User: The target is the CapF C-terminal domain-containing protein, a capsular polysaccharide assembling protein from bacterial candidate phyla. The binder is a nanobody, numbered straight along the chain shown.
Target sequence: MDGLTFGVVEKPVYVRRDDRGVFEELINTGRWESVIAGRMAEGAVMGHHYHHHTIVFFFLLEGRSRIITVDVDTKARHEYEIRAGQGFVFRPSEARAIIHREDVRFLMLKSHRFDPQAPDLIDYQVS
Starting binder sequence: EVQLVESGGGVVQPGGSLRLSCVASRITVSRTIMAWYRQTPGNQRDWLATILSSGTIYYADSVKGRFTVSRDNAKNTVYLQMNSLRPEDTALYYCRDNGHNYWGQGTLVTVSS

The two are predicted to dock like this:
């Protein structure tokens, strides 16, 4: 993924505002085969897995989330707080928990579509 | 170590039904991606169905509507309910822990009149 930066996405790449409203370009690098929109309640947890090759972009439209990562190769652990207008690009090797601190609305982009014959999703409990 | 034990295979007539079981040890089926496959002699294993830890289930087109996956978390078991069986369903049936690439030893299903 040429030009793709991993970790926290502090703000949209580009914002345009005119009389009709606003356009926000959330990400303009990477190759994406799946786009998911979702909502979850405060206290819900996503993740507890990593991938062999799938890159994931998570972006909050509303709410706040805590993100915990553990790199399965190095065991490095990090925590992040993100809020509406921010996101995170996960390396495949980063097992994660995404803990919603409020009701959230989000987008999630994946570099590879889900293949039920060869799922790229390995369970890993993040604490 | 992880073990997967399939059972419930046997001989049935066309149009019959069988229920296969896959009992797991040293993994928790509700936290693991589990799948069913079958194999006929001289051929590769054919994917039949996958159940995610979430409970979402995917089926191969060849069995959709006839086969149903379920699981019983208390018994740490995944099931394959096979209905409207046909002679071409004759095969050795395997369950698989996809996340850790473990396979059972298989249970034989024979459909013949």
How does the starting design sit on the target?

Reply: It sits on a group of target loops: H52 on one, and a stretch from F114 to Q125 that is rich in prolines and greasy side chains. All of this comes from computed structures, so read every effect on binding as a prediction, not a measurement.

In the binder's CDR1, I33 rests on the target's P119 and L121. In CDR2, the T50 side chain hydrogen-bonds to the backbone of P116, L52 lies against F114, and Y58 covers F114 and P116. In CDR3, the N98 side chain hydrogen-bonds to the backbone of P119 and also touches that proline. Two framework residues join in: Y37 hydrogen-bonds to the backbone of Q117, and W47 hydrogen-bonds to the backbone of P116 while resting on P116 and Q117.

User: Step one is L52M/N98P, one mutation in CDR2 and one in CDR3. What do they do?

Reply: Together they are expected to help, so both are carried forward. M52 keeps the contact with the target's F114 that L52 had. P98 still rests on P119 but gives up the side-chain hydrogen bond that N98 made there. Nearby, the backbone of G99 now hydrogen-bonds to the target's H52, and H100 reaches I122, while W47 loses its bond to P116. Proline is rigid and nonpolar, which may suit a proline-rich surface, but the two mutations came together and the gain can't be assigned to either.

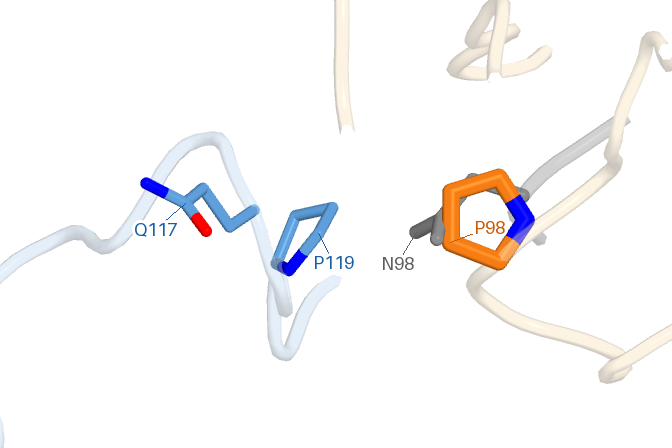
N98P in close-up, with the old side chain in gray, the new one in orange, and the target's Q117 and P119 in blue. Only one of the repeated predictions is pictured each time, with dashes for its possible hydrogen bonds; the description keeps to bonds found in a majority of the models.

User: With M52 and P98 in the parent, the next step is N101K, near the end of CDR3. What happens there?

Reply: This one is expected to help too, and K101 joins the parent. Its own contacts don't say why: neither N101 nor K101 holds on to any target residue. What shifts is the surroundings. W47 regains its hydrogen bond to the backbone of the target's P116, and P98 now bonds through its own backbone to H52 and touches L121. In exchange, the G99 bond to H52 and the H100 contact with I122 disappear. Whether the lysine causes that trade is unclear.

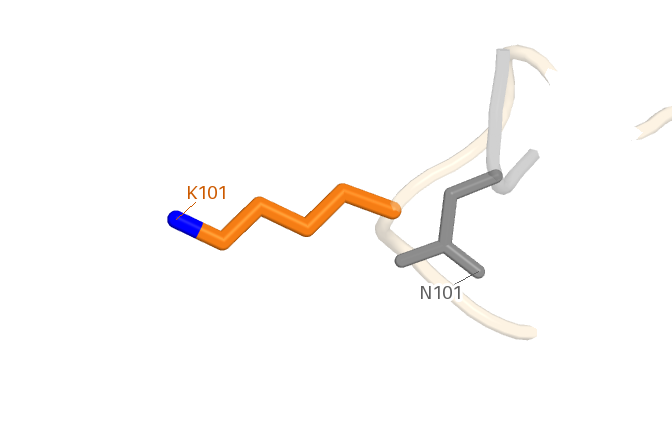
N101K in close-up, with the old binder laid onto the new pose and no target residue close enough to be drawn.

User: Now T32N, in CDR1. Threonine and asparagine are both small and polar. Does the swap matter?

Reply: It is expected to hurt, so T32 stays. Before and after, residue 32 only grazes the target's D123, so the direct contact doesn't account for the drop. The visible losses are in CDR3, where P98 no longer bonds to H52 or touches L121. Those losses fit a weaker interface, though the model doesn't show how residue 32 would bring them about.

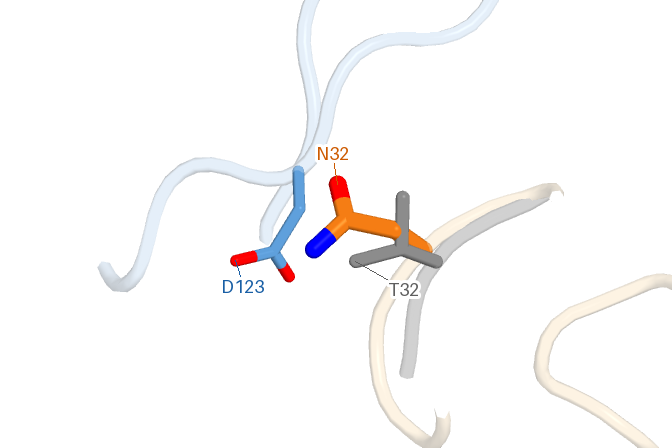
T32N in close-up beside the target's D123.

User: One position earlier in CDR1 is R31. What about R31Y?

Reply: R31Y is expected to hurt badly, and the parent keeps its arginine. R31 forms a salt bridge with the target's D123 and lies against Q125. Tyrosine has no positive charge to offer that aspartate, which is a likely reason for the loss. The model doesn't settle on a trustworthy arrangement for the variant, so its new contacts can't be read.

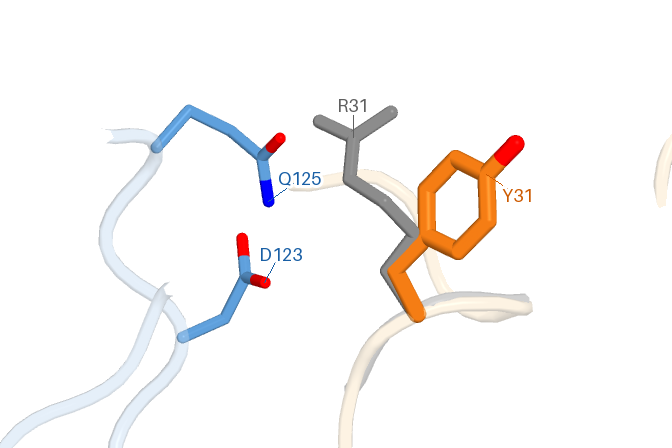
R31Y in close-up, with the variant laid onto the earlier design's pose near the target's D123 and Q125.

User: Next comes a pair, I33L/Y58L, in CDR1 and CDR2. How does it fare?

Reply: Badly: the pair is expected to hurt by a wide margin, and neither mutation is kept. I33 rests on the target's P119 and L121, and Y58 covers F114 and P116. Leucine at 58 gives up an aromatic ring and a hydroxyl, which may matter, while leucine at 33 is a much gentler change. This step alone can't divide the blame, and the variant's placement is too uncertain to show what replaces the old contacts.

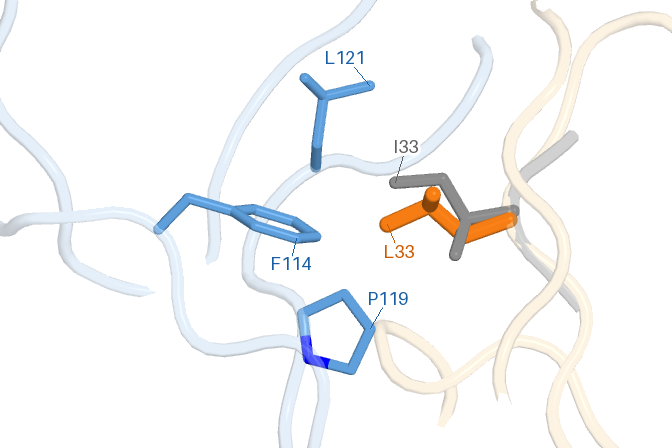
I33L in close-up, with the variant laid onto the earlier design's pose near the target's F114, P119 and L121.

User: Position 32 comes up again, this time with its neighbor: T32N/I33W. What does this pair do to the parent?

Reply: The pair is expected to help, and both mutations are carried forward. W33 touches the target's A118 and P119, and its side chain hydrogen-bonds to the backbone of P119 and L121, whereas I33 could only make greasy contact. N32 now bonds through its side chain to the backbone of D123.

Around them, R31 gains contact with D123, and T50 and M52 both reach P119. W47 loses its bond to P116, T50 its packing against P116, and P98 its contact with P119. T32N alone was expected to hurt this same parent, so the improvement depends on I33W. A large aromatic side chain that can also hydrogen-bond plausibly suits this proline-lined patch.

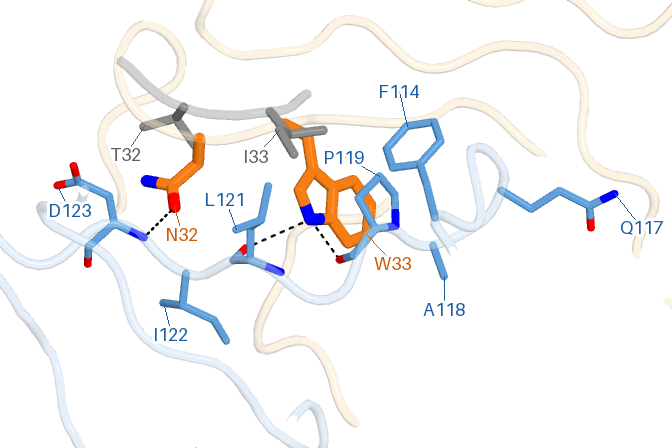
I33W and T32N in close-up, with the target's F114, Q117, A118, P119, L121, I122 and D123.

User: With N32 and W33 in the parent, the next step is T50M/P98T. What is the effect?

Reply: It is expected to hurt badly, and the parent is unchanged. T50's side chain hydrogen-bonds to the backbone of the target's P116 and touches P119. P98 bonds through its backbone to H52 and rests on I122. Methionine is greasier than threonine and lacks its hydroxyl, so losing the P116 bond is one plausible cost. P98T may contribute as well, and with no dependable pose for the variant the two can't be separated.

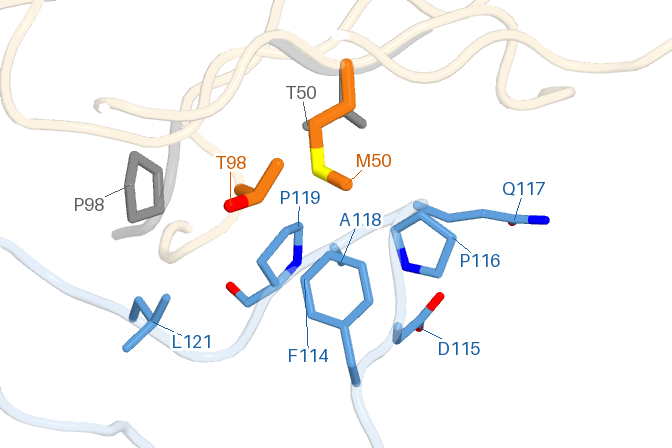
T50M and P98T in close-up, with the variant laid onto the earlier design's pose near the target's F114, D115, P116, Q117, A118, P119 and L121.

User: What if the new tryptophan is replaced by a charged residue, W33K?

Reply: That is expected to hurt badly, so W33 stays. The parent's tryptophan touches the target's A118 and P119 and bonds to the backbone of P119 and L121. Lysine is long but has no aromatic surface, and its charge is probably unwelcome in a patch made largely of greasy residues. The model offers no reliable picture of where K33 ends up.

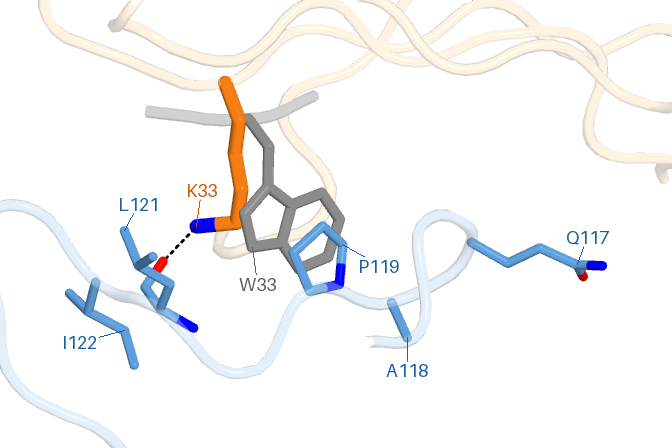
W33K in close-up, with the target's Q117, A118, P119, L121 and I122.

User: The next pair is Y58F/P98T. Phenylalanine only removes a hydroxyl from tyrosine. Is that tolerated?

Reply: As a pair, these mutations are expected to hurt badly, and the parent keeps Y58 and P98. That doesn't settle the question about phenylalanine, because P98T is present too, as it was in the failed pairing with T50M. Y58 covers the target's F114 and P116, and P98 contributes its backbone bond to H52 and its contact with I122. With the variant's pose unresolved, the contacts can't show which change costs more.

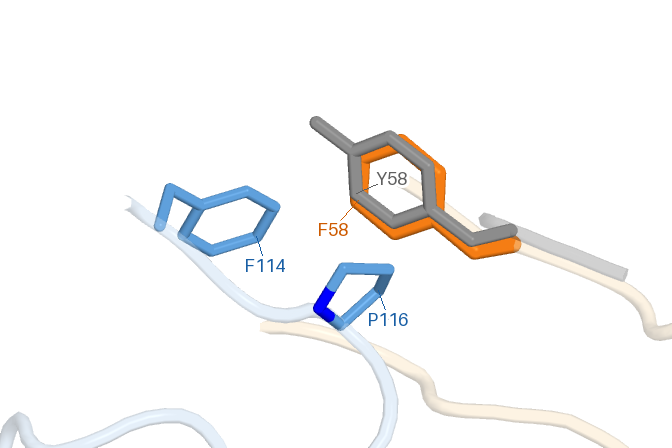
Y58F in close-up, with the target's F114 and P116.

User: And A35N/Y58W, which puts a larger ring at 58 and a polar side chain at 35?

Reply: Again the expectation is a large loss, and neither mutation is kept. A35 sits in CDR1 and only just reaches the target's Q117, while Y58 has the fuller contact, with F114 and P116. Asparagine is bulkier and more polar than alanine, and tryptophan is bulkier than tyrosine, so either could fit poorly. The model finds no arrangement it can stand behind, and the pair leaves tryptophan at 58 unjudged.

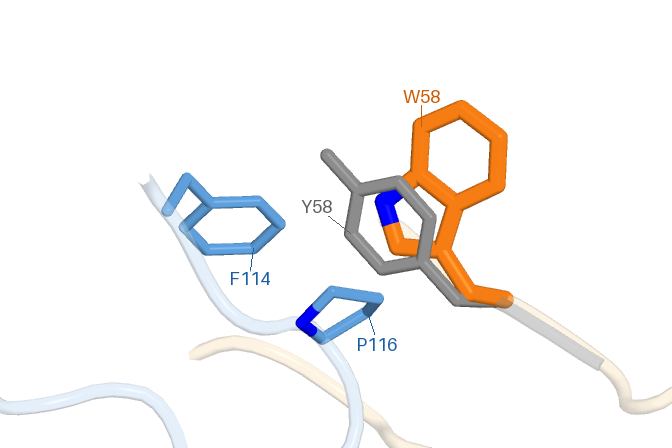
Y58W in close-up, with the variant laid onto the earlier design's pose near the target's F114 and P116.

User: Here position 58 changes by itself: Y58D. What then?

Reply: On its own, Y58D is expected to hurt badly, so tyrosine remains. D58 still touches the target's P116 but no longer reaches F114. Aspartate is small, charged and without a ring, a poor likely substitute for an aromatic residue lying against phenylalanine and proline.

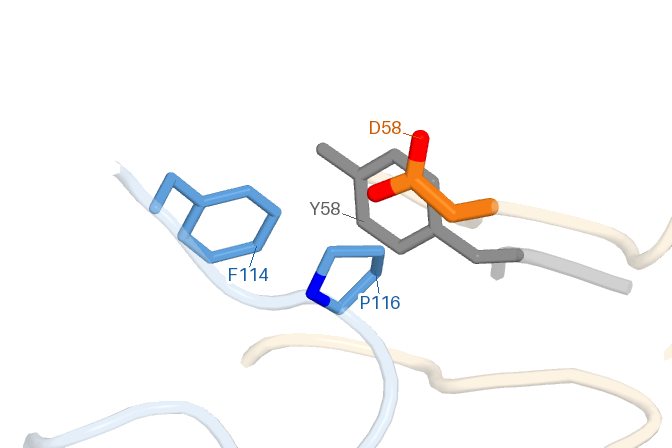
Y58D in close-up, with the target's F114 and P116.

User: W33Y/T50I keeps an aromatic residue at 33 and makes 50 greasy. How does that pair do?

Reply: It is expected to hurt badly, and the parent stays as it is. W33 supplies contact with the target's A118 and P119 plus bonds to the backbone of P119 and L121; T50 bonds to the backbone of P116 and touches P119. Isoleucine can't make a side-chain hydrogen bond, and tyrosine has a smaller ring system than tryptophan. Either change could be responsible, and the variant's contacts are too uncertain to help.

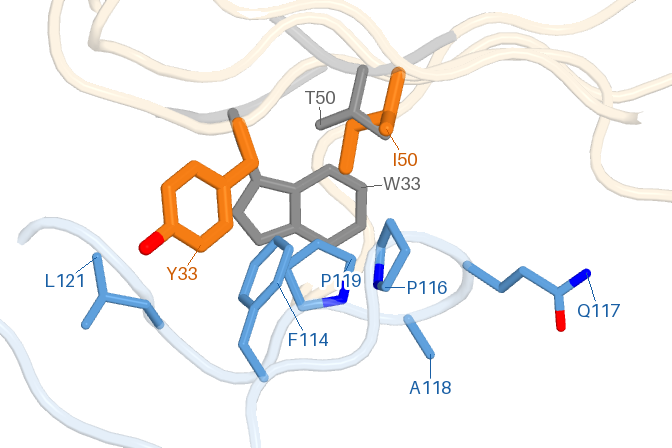
W33Y and T50I in close-up, with the target's F114, P116, Q117, A118, P119 and L121.

User: Back in CDR3, the next step is G99R, from no side chain to a long, charged one. What is its effect?

Reply: G99R is expected to help, and R99 enters the parent. The contacts explain little of it. G99 only brushes the target's H52, and R99 only brushes H52 and I122. The longer side chain may add some surface near the target, but nothing firm shows up.

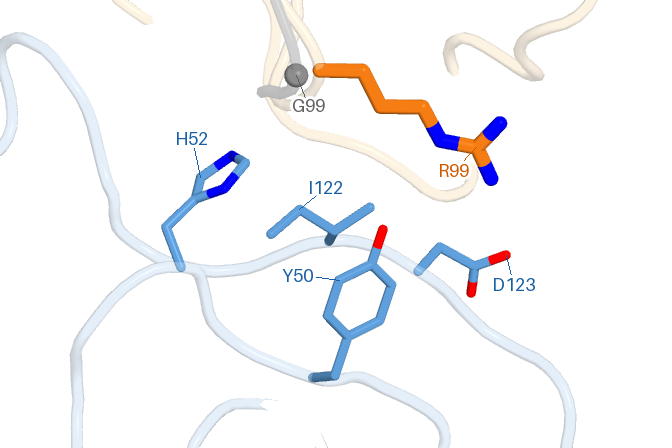
G99R in close-up, with the target's Y50, H52, I122 and D123.

User: With R99 in the parent, position 58 is stripped bare: Y58G. What does that do?

Reply: Removing the side chain is expected to hurt, though less severely than aspartate did in the earlier parent. G58 keeps no steady contact with the target, so the cover over F114 and P116 is gone. That lost surface is the likely cost, and Y58 stays.

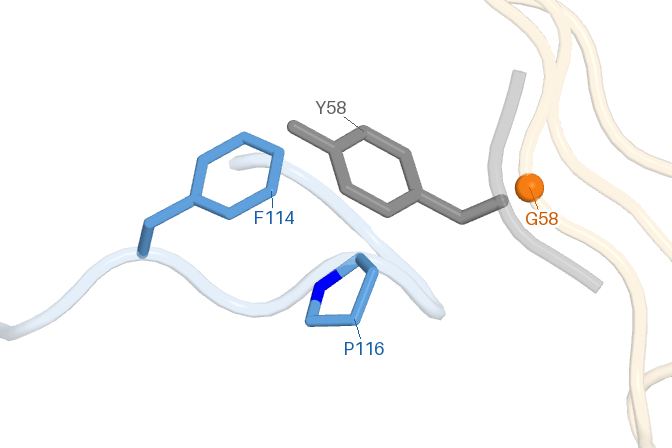
Y58G in close-up, with the target's F114 and P116.

User: What about H100S, next to the new arginine?

Reply: Little or no change is expected, and the parent keeps H100. The histidine only skims the target's H52, and S100 has no lasting contact at all. With so little to lose, a neutral result makes sense.

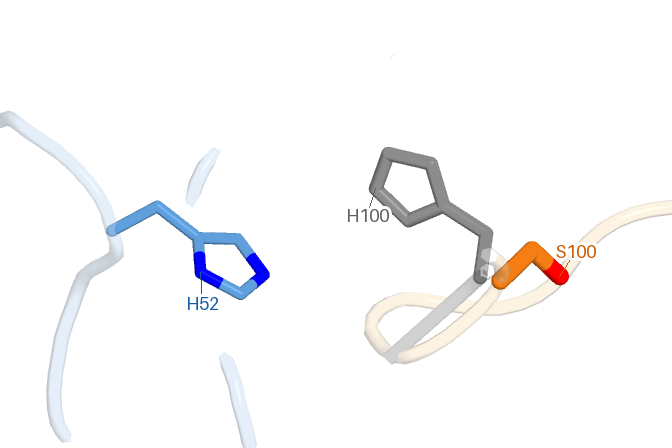
H100S in close-up, with the target's H52.

User: Now N32F, which puts a ring where the asparagine sits in CDR1?

Reply: N32F is expected to hurt badly, so the asparagine is retained. N32's side chain hydrogen-bonds to the backbone of the target's D123. F32 can't do that, and rests on I122 instead. The new greasy contact apparently doesn't make up for the lost polar one.

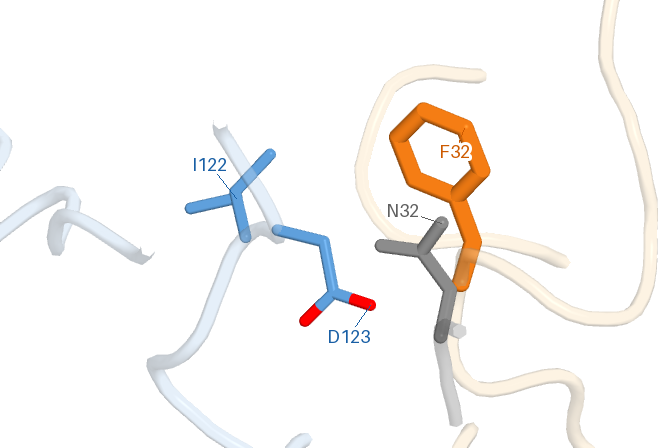
N32F in close-up, with the target's I122 and D123.

User: Leucine at 58 appeared earlier in a pair. What does Y58L do alone?

Reply: Even alone, it is expected to hurt badly, and Y58 remains. Leucine is greasy, but it lacks the ring that tyrosine lays over the target's F114 and P116, so greasiness by itself seems not to be enough. The variant's pose is unreliable. The result suggests Y58L could account for much of the earlier pair's loss, though the parent has changed since then, and I33L remains untested alone.

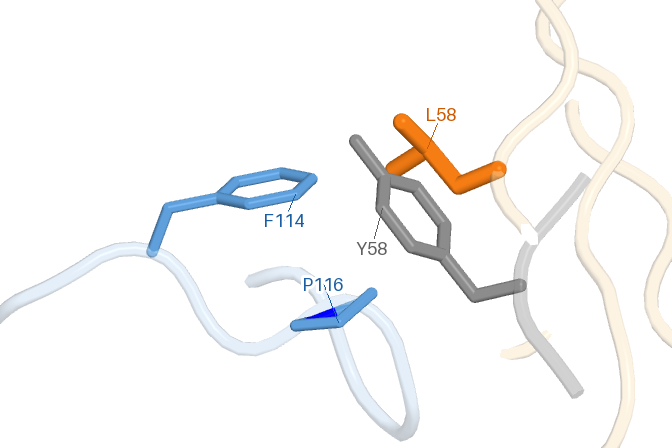
Y58L in close-up, with the target's F114 and P116.

User: And W33I, which restores the starting residue at 33 while keeping everything else?

Reply: Restoring isoleucine is expected to hurt badly, so W33 stays. Isoleucine has neither the aromatic surface that meets the target's A118 and P119 nor any means of bonding to the backbone of P119 and L121. No trustworthy pose emerges for the variant. The result agrees with the earlier sign that N32 needs tryptophan beside it.

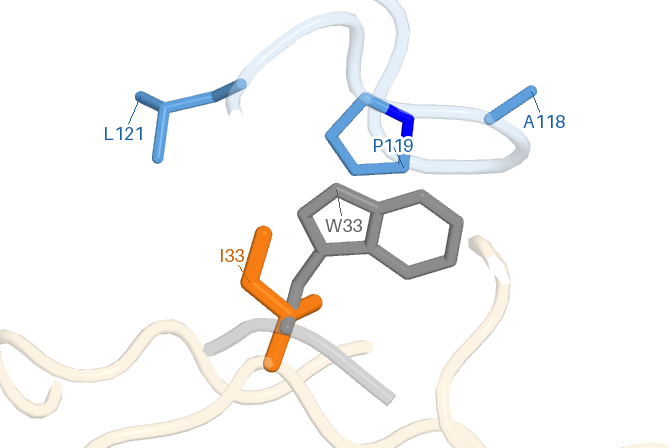
W33I in close-up, with the target's A118, P119 and L121.

User: What if W33I is joined by P98N, so both positions return to their starting residues?

Reply: The pair is expected to hurt badly, and the parent stands. This time the contacts can be read. I33 touches the target's P119 and L121, and N98's side chain bonds to the backbone of L121. But R31 loses its packing on D123, N32 its bond to D123's backbone, and T50 its contact with P119. W33I was already costly alone, so the effect of P98N can't be judged here.

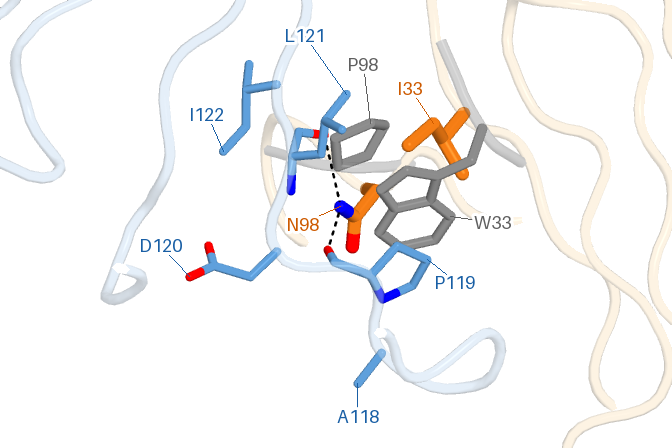
W33I and P98N in close-up, with the target's A118, P119, D120, L121 and I122.

User: Where does that leave the design?

Reply: The best design is the parent that has stood since G99R. It carries T32N, I33W, L52M, N98P, G99R and N101K, and is predicted to be far better than the start.
Final binder sequence: EVQLVESGGGVVQPGGSLRLSCVASRITVSRNWMAWYRQTPGNQRDWLATIMSSGTIYYADSVKGRFTVSRDNAKNTVYLQMNSLRPEDTALYYCRDPRHKYWGQGTLVTVSS

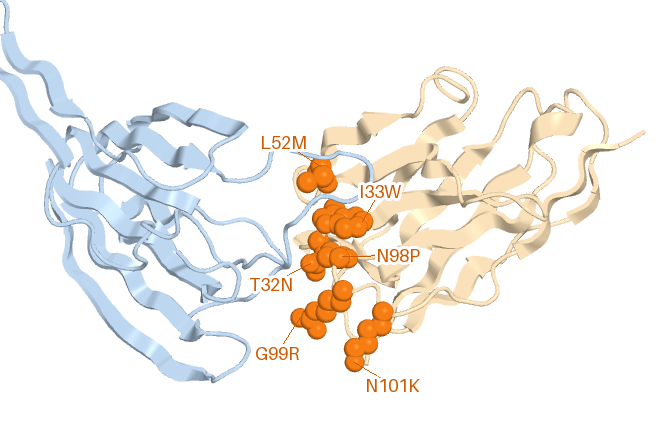
The whole final complex, with the target in pale blue, the binder in pale orange, and the side chains that differ from the start as orange spheres.

User: So what does this target want from a binder?

Reply: The predictions favor broad aromatic cover over its proline-rich loop, with polar anchors around it. At 33, they favor tryptophan, which combines ring contact with hydrogen bonds to the target's backbone; lysine and isoleucine each look costly there, while tyrosine was tried only alongside T50I. At 58, keep tyrosine over F114 and P116. Aspartate, leucine and glycine all look worse alone, and phenylalanine and tryptophan remain open because they came only in pairs.

At 31, a positive charge facing D123 is favored over tyrosine, the only alternative tried. At 32, asparagine is favored once tryptophan sits at 33, but not beside the original isoleucine, and phenylalanine looks poor. At 50, a small side chain that can hydrogen-bond to P116 is the cautious choice, since both greasy replacements failed, though always with a partner mutation.

Methionine at 52 and proline at 98 arrived together, so their separate worth is unknown; replacing that proline has only been tried in pairs, all unfavorable. Arginine at 99 and lysine at 101 are favored for reasons the contacts don't reveal, and 100 seems tolerant of serine. Above all, avoid trading away the ring at 58, the tryptophan at 33 or the charge at 31.